Researcher: The target is a HIT domain-containing protein, or possibly one domain of it. The binder is a 76-residue minibinder.

Target sequence: MTEVNQKTAYDDNNIFAKMLDGDIPCHKVYEDDKTLAFMDIMPQAKGHVLVIPKQKAVDLVDLEPEYAAAVLMTAKKVMQAQRQVFDREGVIQMQLNGSQAGQTVFHYHVHLIPSSIHELGRHAVTQADQGELADIAKRLATAISAA

Starting binder: GEVRLVFMIYKGNLFVFILRENEIGLFQYFDVLKISTKESQTVDFSKDDVEIRVTVIRDDDEDKVFIFYELRLKNQ

Folding the sequences together gives this model.
Amino acid sequence: MTEVNQKTAYDDNNIFAKMLDGDIPCHKVYEDDKTLAFMDIMPQAKGHVLVIPKQKAVDLVDLEPEYAAAVLMTAKKVMQAQRQVFDREGVIQMQLNGSQAGQTVFHYHVHLIPSSIHELGRHAVTQADQGELADIAKRLATAISAA
Amino acid sequence: GEVRLVFMIYKGNLFVFILRENEIGLFQYFDVLKISTKESQTVDFSKDDVEIRVTVIRDDDEDKVFIFYELRLKNQ
Repeated sequence: MTEVNQKTAYDDNNIFAKMLDGDIPCHKVYEDDKTLAFMDIMPQAKGHVLVIPKQKAVDLVDLEPEYAAAVLMTAKKVMQAQRQVFDREGVIQMQLNGSQAGQTVFHYHVHLIPSSIHELGRHAVTQADQGELADIAKRLATAISAA
Repeated sequence: GEVRLVFMIYKGNLFVFILRENEIGLFQYFDVLKISTKESQTVDFSKDDVEIRVTVIRDDDEDKVFIFYELRLKNQ
């Protein structure tokens, strides 16, 4: 019998681990002692943010309670900022566990997408200008600080 | 799904973010290349069916960097 559900081991060379180590740049929105929030480099919608824990966890099952709570609190701060900056209440919160669910980077991460579930993947994605991403990150960071 | 590249120059390096579209049209991170821009060079990348060649050409006289790339999916 082939093992179908073998647990993926954490790979220290994944892109989000490298971002946390400072080896790969990102457009930072928020950071605290347990979490980092940054702009998705190929946004599904304007203002698409990723939130990651600083704990090396592959998926939700690996995540220690204090880091799970911290990620959720950061996601809440980011979502409030997204609503303010983009004048929109609707934000998708999505997190995938395992390759069978569609996870591609094996470091726990939450997508916060100011869009409708009915619009995901239905429009041609325009490659975002890096200057625009930096500007959005700054606006979101400012909104979080002012809250 | 479709593969797209995002280029970013940061602290003397070209970062090539490789994104791949899933079945519902979301582009997700696939991999990243870090290539020094201090000298002209060509870097090859291969993972699964994705093959990429990135060429960086440094023009010291004009203090410019030119980037060329080729992208191929092996099983198309």

Where does the binder sit?

Modeller: Its first three strands lie against a largely hydrophobic site, which includes the target's helical Ile15 and Phe16 and loops around Pro25, Ile41, Thr104 and Val125. All structures and binding outcomes here are computational estimates, not measurements. Each trial mutates the binder and is compared with the baseline, the best design so far.

Researcher: The first trial changes Arg4 to Trp, Phe15 to Thr, Phe27 to Ile and Gln28 to Asn. How does it fare?

Modeller: It ranks lower. Trp4 and Ile27 still touch the target's Met42, but both lose its Val125, including the backbone hydrogen bond that Arg4 makes. The shorter Asn28 bonds to target Thr104 instead of the Gly102 backbone, while Thr15 keeps its predecessor's partners. Any of these could contribute.

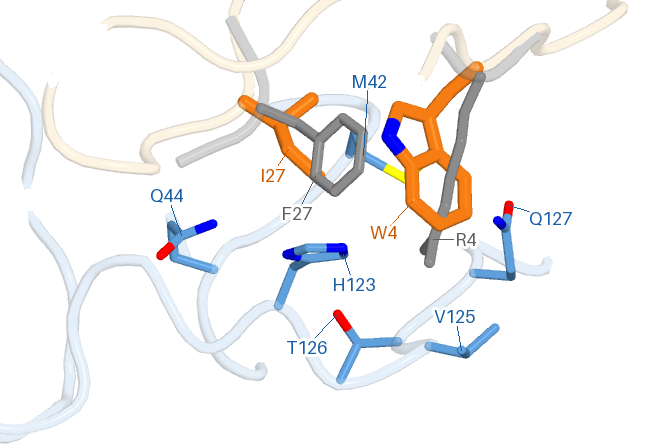
Arg4 to Trp and Phe27 to Ile near target Met42 and Val125, with old side chains gray, new ones orange and target residues blue. These views use one predicted model apiece and draw its polar contacts as dashes; the text follows the consensus of the predictions, so the two can differ.

Researcher: What about Leu5 to His, Leu19 to Val, Ile24 to Val and Phe27 to Lys?

Modeller: That ranks far lower, with no reliable placement on the target. In the baseline, the binder's Leu19 rests on target Ile41 and Met42, and its Phe27 on Met42 and Val125. Shrinking one and charging the other plausibly spoils this hydrophobic patch, though the other mutations cannot be excluded.

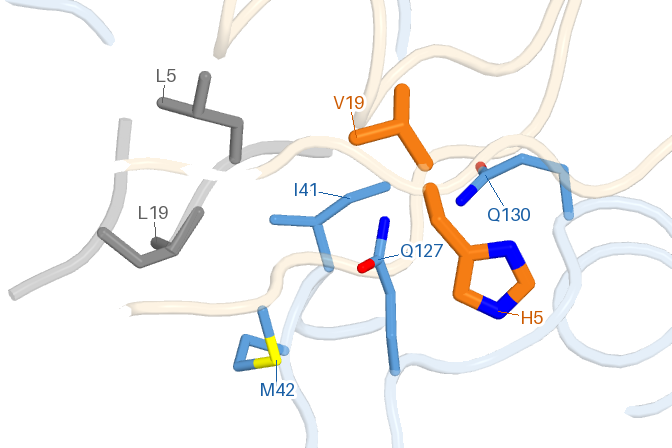
Leu5 to His and Leu19 to Val, laid onto the earlier pose, near target Ile41, Met42 and Gln127.

Researcher: And Phe7 to Arg with Leu26 to Asn?

Modeller: The pair ranks far lower. Position 7 only grazes the target either way. Asn26 stays against target Gln44 and adds a hydrogen bond to it, but the binder's Leu19 loses target Ile41 and its Tyr29 loses target Met19. The new bond may be poor compensation for lost hydrophobic packing.

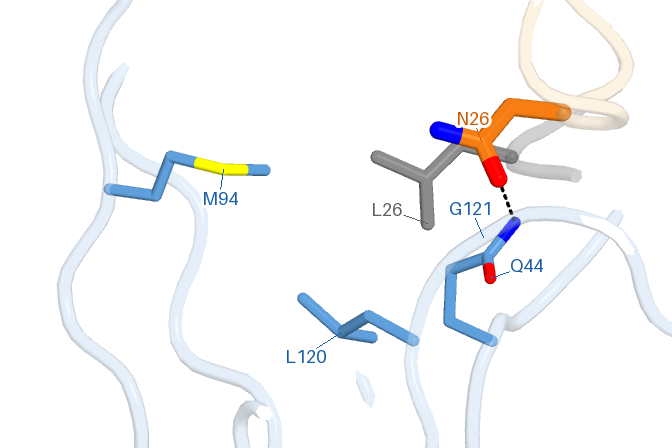
Leu26 to Asn near target Gln44 and Met94.

Researcher: What happens with Tyr10 to Phe and Gln28 to Lys?

Modeller: The design ranks lower. Phe10 keeps the contact with target Pro25. Lys28 still lies against target Thr104 but lacks glutamine's hydrogen bond to the Gly102 backbone. Next door, the binder's Tyr29 gains target Val105 but loses Leu50 and its bond to the Ile41 backbone, suggesting that Gln28 helps seat it.

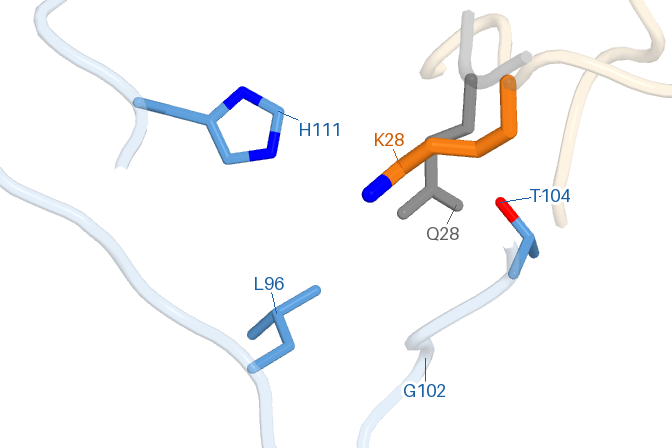
Gln28 to Lys near target Gly102 and Thr104.

Researcher: Take Leu19 to Met, Phe30 to Val, Phe45 to Tyr and Ile67 to Val.

Modeller: This ranks higher, and all four enter the baseline. The binder's Met19, on strand 2, covers target Ile41 and Met42 as leucine does, and its flexibility may allow a better fit. Val30 newly brushes target Ile15, while positions 45 and 67 have no lasting contact. No single mutation can be credited.

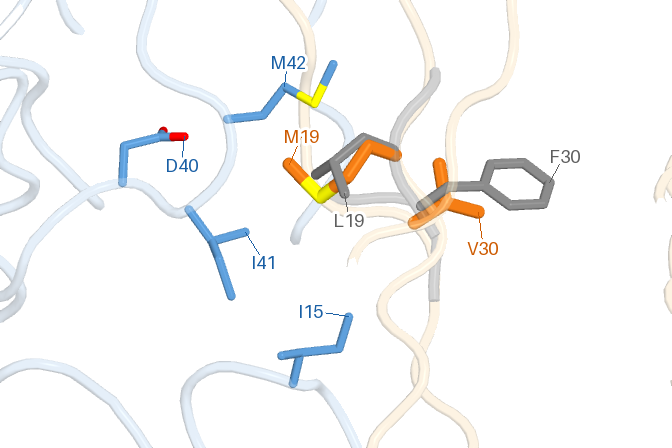
Leu19 to Met and Phe30 to Val near target Ile15, Ile41 and Met42.

Researcher: How do Gly25 to Ala and Gln28 to Asn compare, both on strand 3?

Modeller: They rank far lower. Ala25 keeps its backbone bond to target Gln44 and adds contact with Gly121. Asn28 again swaps target Gly102 for Thr104 as its bonding partner, and the binder's Tyr29 loses target Leu50 and the Ile41 bond. Glutamine's reach seems useful, although the added methyl at 25 could also hurt.

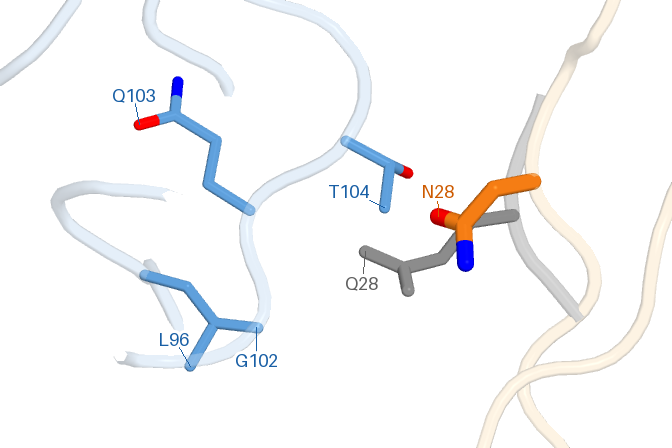
Gln28 to Asn near target Gly102 and Thr104.

Researcher: What comes of Phe17 to Met, Leu26 to Glu, Tyr29 to Leu and Val30 to Ile?

Modeller: A far lower rank, and no dependable pose. The baseline's Tyr29 nestles among target Ile15, Phe16, Met19, Ile41 and Leu50 and hydrogen-bonds to the Ile41 backbone, which leucine's side chain cannot do. The binder also gives up the Phe17 ring against target Ile24 and Ile41, and acquires a charge at 26. Each is a plausible cost.

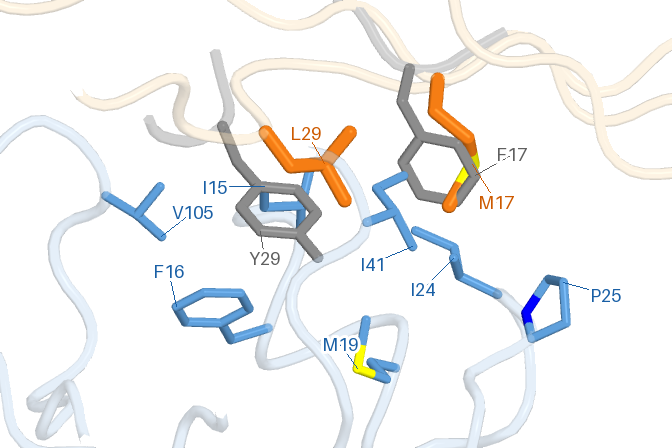
Tyr29 to Leu and Phe17 to Met near target Phe16, Met19, Ile24 and Ile41.

Researcher: And Tyr10 to His with Gly12 to Asp?

Modeller: The rank is about the same, so the baseline stands. His10 lies against target Pro25 as tyrosine does, suggesting a smaller ring can serve there. Position 12, in a loop, makes no steady contact in either form.

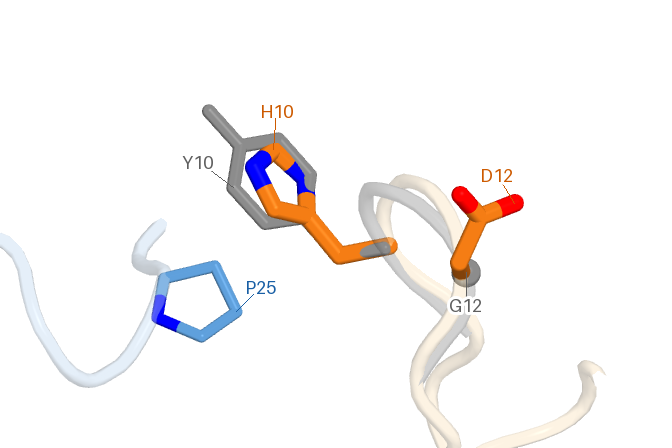
Tyr10 to His and Gly12 to Asp, with target Pro25.

Researcher: What about Ile9 to Pro and Phe68 to Asp?

Modeller: They rank higher and are carried forward. Neither position, on strands 1 and 6, holds a contact with the target before or after. Nearby, the binder's Val6 gains target Met42 and its Met8 gains Gln130. Strand 1 may settle differently, but that explanation is indirect.

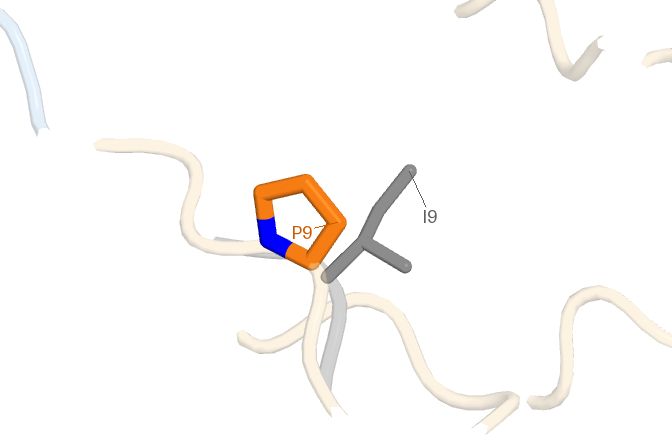
Ile9 to Pro, with no target residue close enough to draw.

Researcher: How does Arg4 to His with Asp31 to Asn turn out?

Modeller: It ranks about level and is not kept. His4 stays on target Met42 and hydrogen-bonds to Gln127 instead of the Val125 backbone, while the binder's Leu5 and Val6 let go of Gln127. One polar link may substitute for another. Position 31 just skims target Ile15 either way.

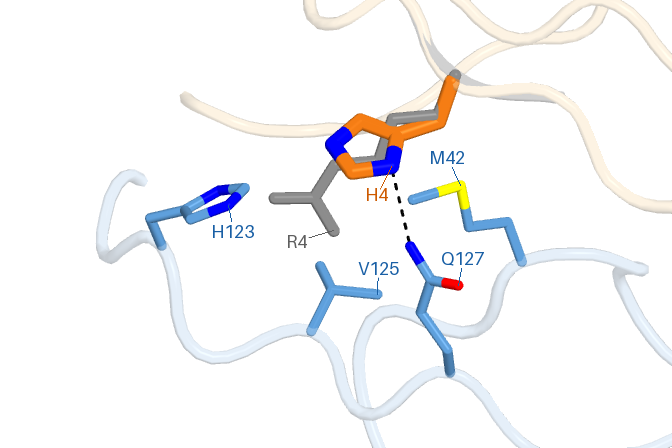
Arg4 to His near target Met42, Val125 and Gln127.

Researcher: Consider Phe7 to Tyr with Ile24 to Glu.

Modeller: That ranks lower. Both keep only slight contacts, Tyr7 with target Gln127 and Gln130, and Glu24 with Leu120 and Gly121. Elsewhere, the binder's Leu5 and Tyr29 lose their backbone bonds to target Gln127 and Thr104. A charge beside a hydrophobic target residue may be unwelcome, but the local contacts explain little.

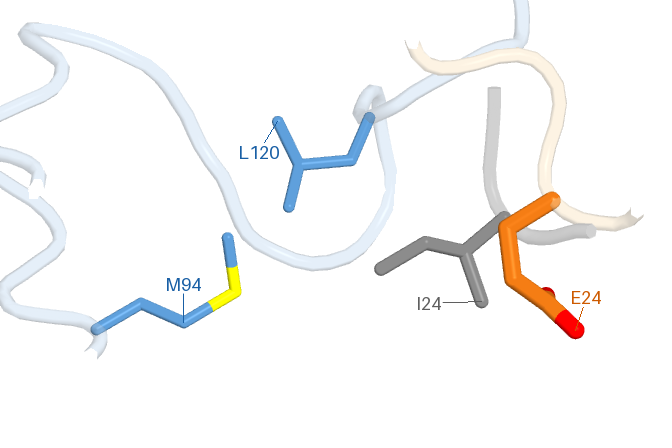
Ile24 to Glu near target Met94 and Leu120.

Researcher: And Arg4 to Lys with Phe17 to Tyr?

Modeller: These rank far lower. Lys4 keeps the positive charge but loses both target Met42 and the Val125 bond, so charge alone appears insufficient. Tyr17 retains target Ile24 and Ile41 and adds Ile15, yet brings a hydroxyl into nonpolar surroundings. Either change could be responsible.

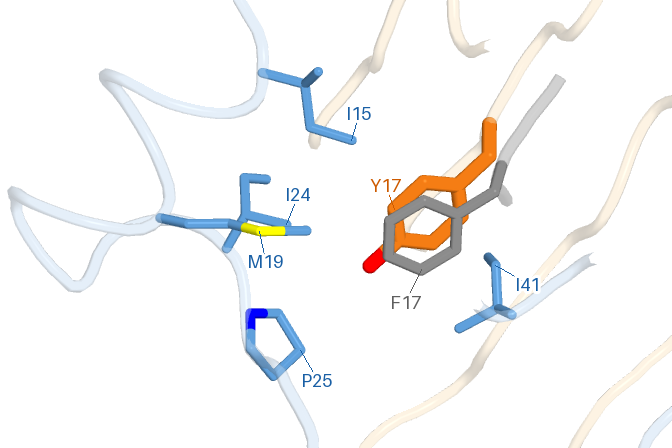
Phe17 to Tyr near target Ile15, Ile24 and Ile41.

Researcher: What do Leu5 to Pro and Phe7 to Leu do?

Modeller: They leave the rank essentially unchanged and are not adopted. Pro5 keeps the backbone bond to target Gln127, presumably through its carbonyl, since proline has no amide hydrogen. Leu7 grazes target Gln127 and Gln130 just as phenylalanine does.

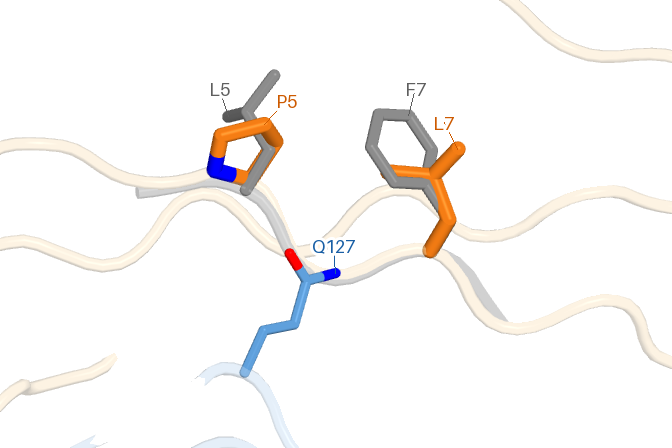
Leu5 to Pro and Phe7 to Leu near target Gln127.

Researcher: How about Tyr10 to His with Glu21 to Gln?

Modeller: This pair ranks higher and joins the baseline. His10 preserves the contact with target Pro25, and Gln21 removes a negative charge at a position with no steady contact. The contacts do not explain the gain. His10 brings no gain in its earlier pairing, which hints at Gln21, but the backgrounds differ.

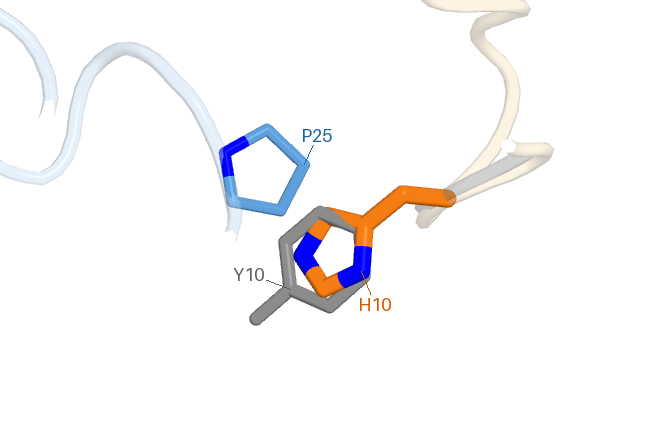
Tyr10 to His beside target Pro25.

Researcher: Take Arg4 to Trp, Val6 to Phe, Ile24 to Met and Asp31 to Phe.

Modeller: Together they rank far lower. Trp4 has no stable contact, and Phe6 trades target Met42 for Gln127 and Gln130. The binder's Ile24 by now touches target Met94 and bonds backbone to backbone with Gly121, and Met24 loses both. Phe31 merely brushes target Ile15. The added bulk may displace the binder, whose Gln28 also loses its bond to target Gly102.

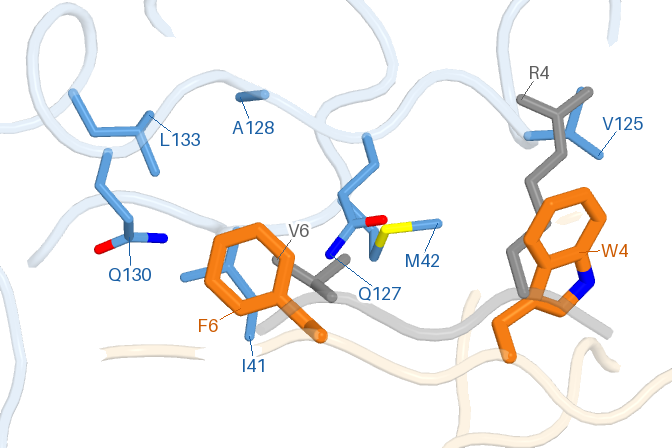
Val6 to Phe and Arg4 to Trp near target Ile41, Met42, Val125 and Gln127.

Researcher: And Ser36 to Asn with Gln41 to Lys?

Modeller: The design ranks far lower and has no trustworthy pose. Neither binder position, on strands 3 and 4, steadily touches the target in the baseline, so contacts cannot account for this. An effect on the binder's fold is possible.

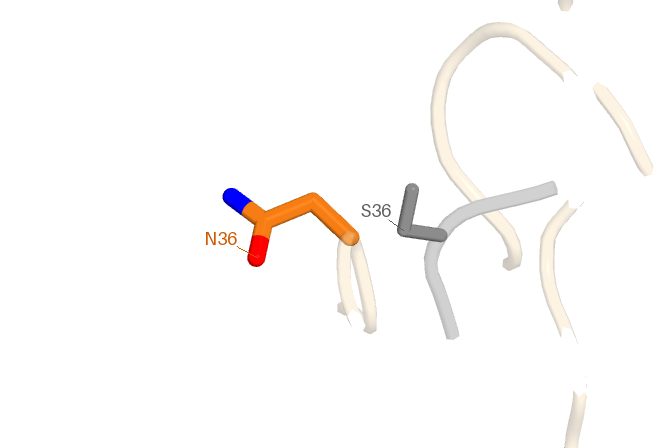
Ser36 to Asn, with no target residue close enough to draw.

Researcher: What about Phe27 to Tyr with Tyr29 to His?

Modeller: That ranks far lower. Tyr27 keeps target Met42 and Val125. His29 retains target Ile15 and Phe16, but loses Met19, Ile41 and Leu50, along with the hydrogen bonds to Ile41 and Thr104. The smaller, more polar ring probably underfills this pocket, though Tyr27 may share the cost.

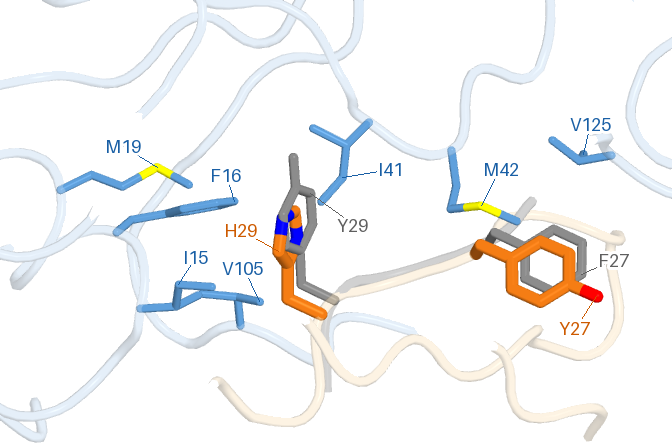
Tyr29 to His and Phe27 to Tyr near target Phe16, Met19, Ile41 and Met42.

Researcher: Which design is best overall?

Modeller: The one carrying Ile9 to Pro, Tyr10 to His, Leu19 to Met, Glu21 to Gln, Phe30 to Val, Phe45 to Tyr, Ile67 to Val and Phe68 to Asp. It ranks far higher than the start, with a confidently predicted interface.

Final binder: GEVRLVFMPHKGNLFVFIMRQNEIGLFQYVDVLKISTKESQTVDYSKDDVEIRVTVIRDDDEDKVFVDYELRLKNQ

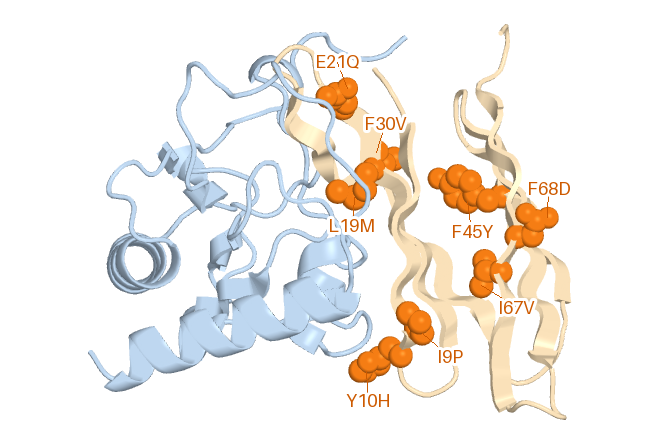
The final complex, with the target pale blue, the binder pale orange and side chains that differ from the start as orange spheres.

Researcher: So what does this target want from a binder?

Modeller: The predictions favor a hydrophobic face secured by hydrogen bonds to the target's backbone. On the binder, that means Tyr29 filling the pocket by target Phe16 and Leu50 and bonding to Ile41, with Gln28 reaching target Gly102. Binder positions 6, 17, 19 and 27 suit nonpolar side chains, here Val, Phe, Met and Phe, over target Ile41 and Met42. At the edges, Arg or His at 4 supplies a hydrogen bond, Tyr or His at 10 covers target Pro25, and Ile at 24 meets target Met94.

They disfavor designs with a smaller residue at 29, Asn or Lys at 28, Trp or Lys at 4, or added polarity at 17, 24, 26 or 27. Since every trial combines mutations, these preferences are inferences. Positions away from the interface also deserve attention, as changing them accompanies both gains and losses in predicted binding.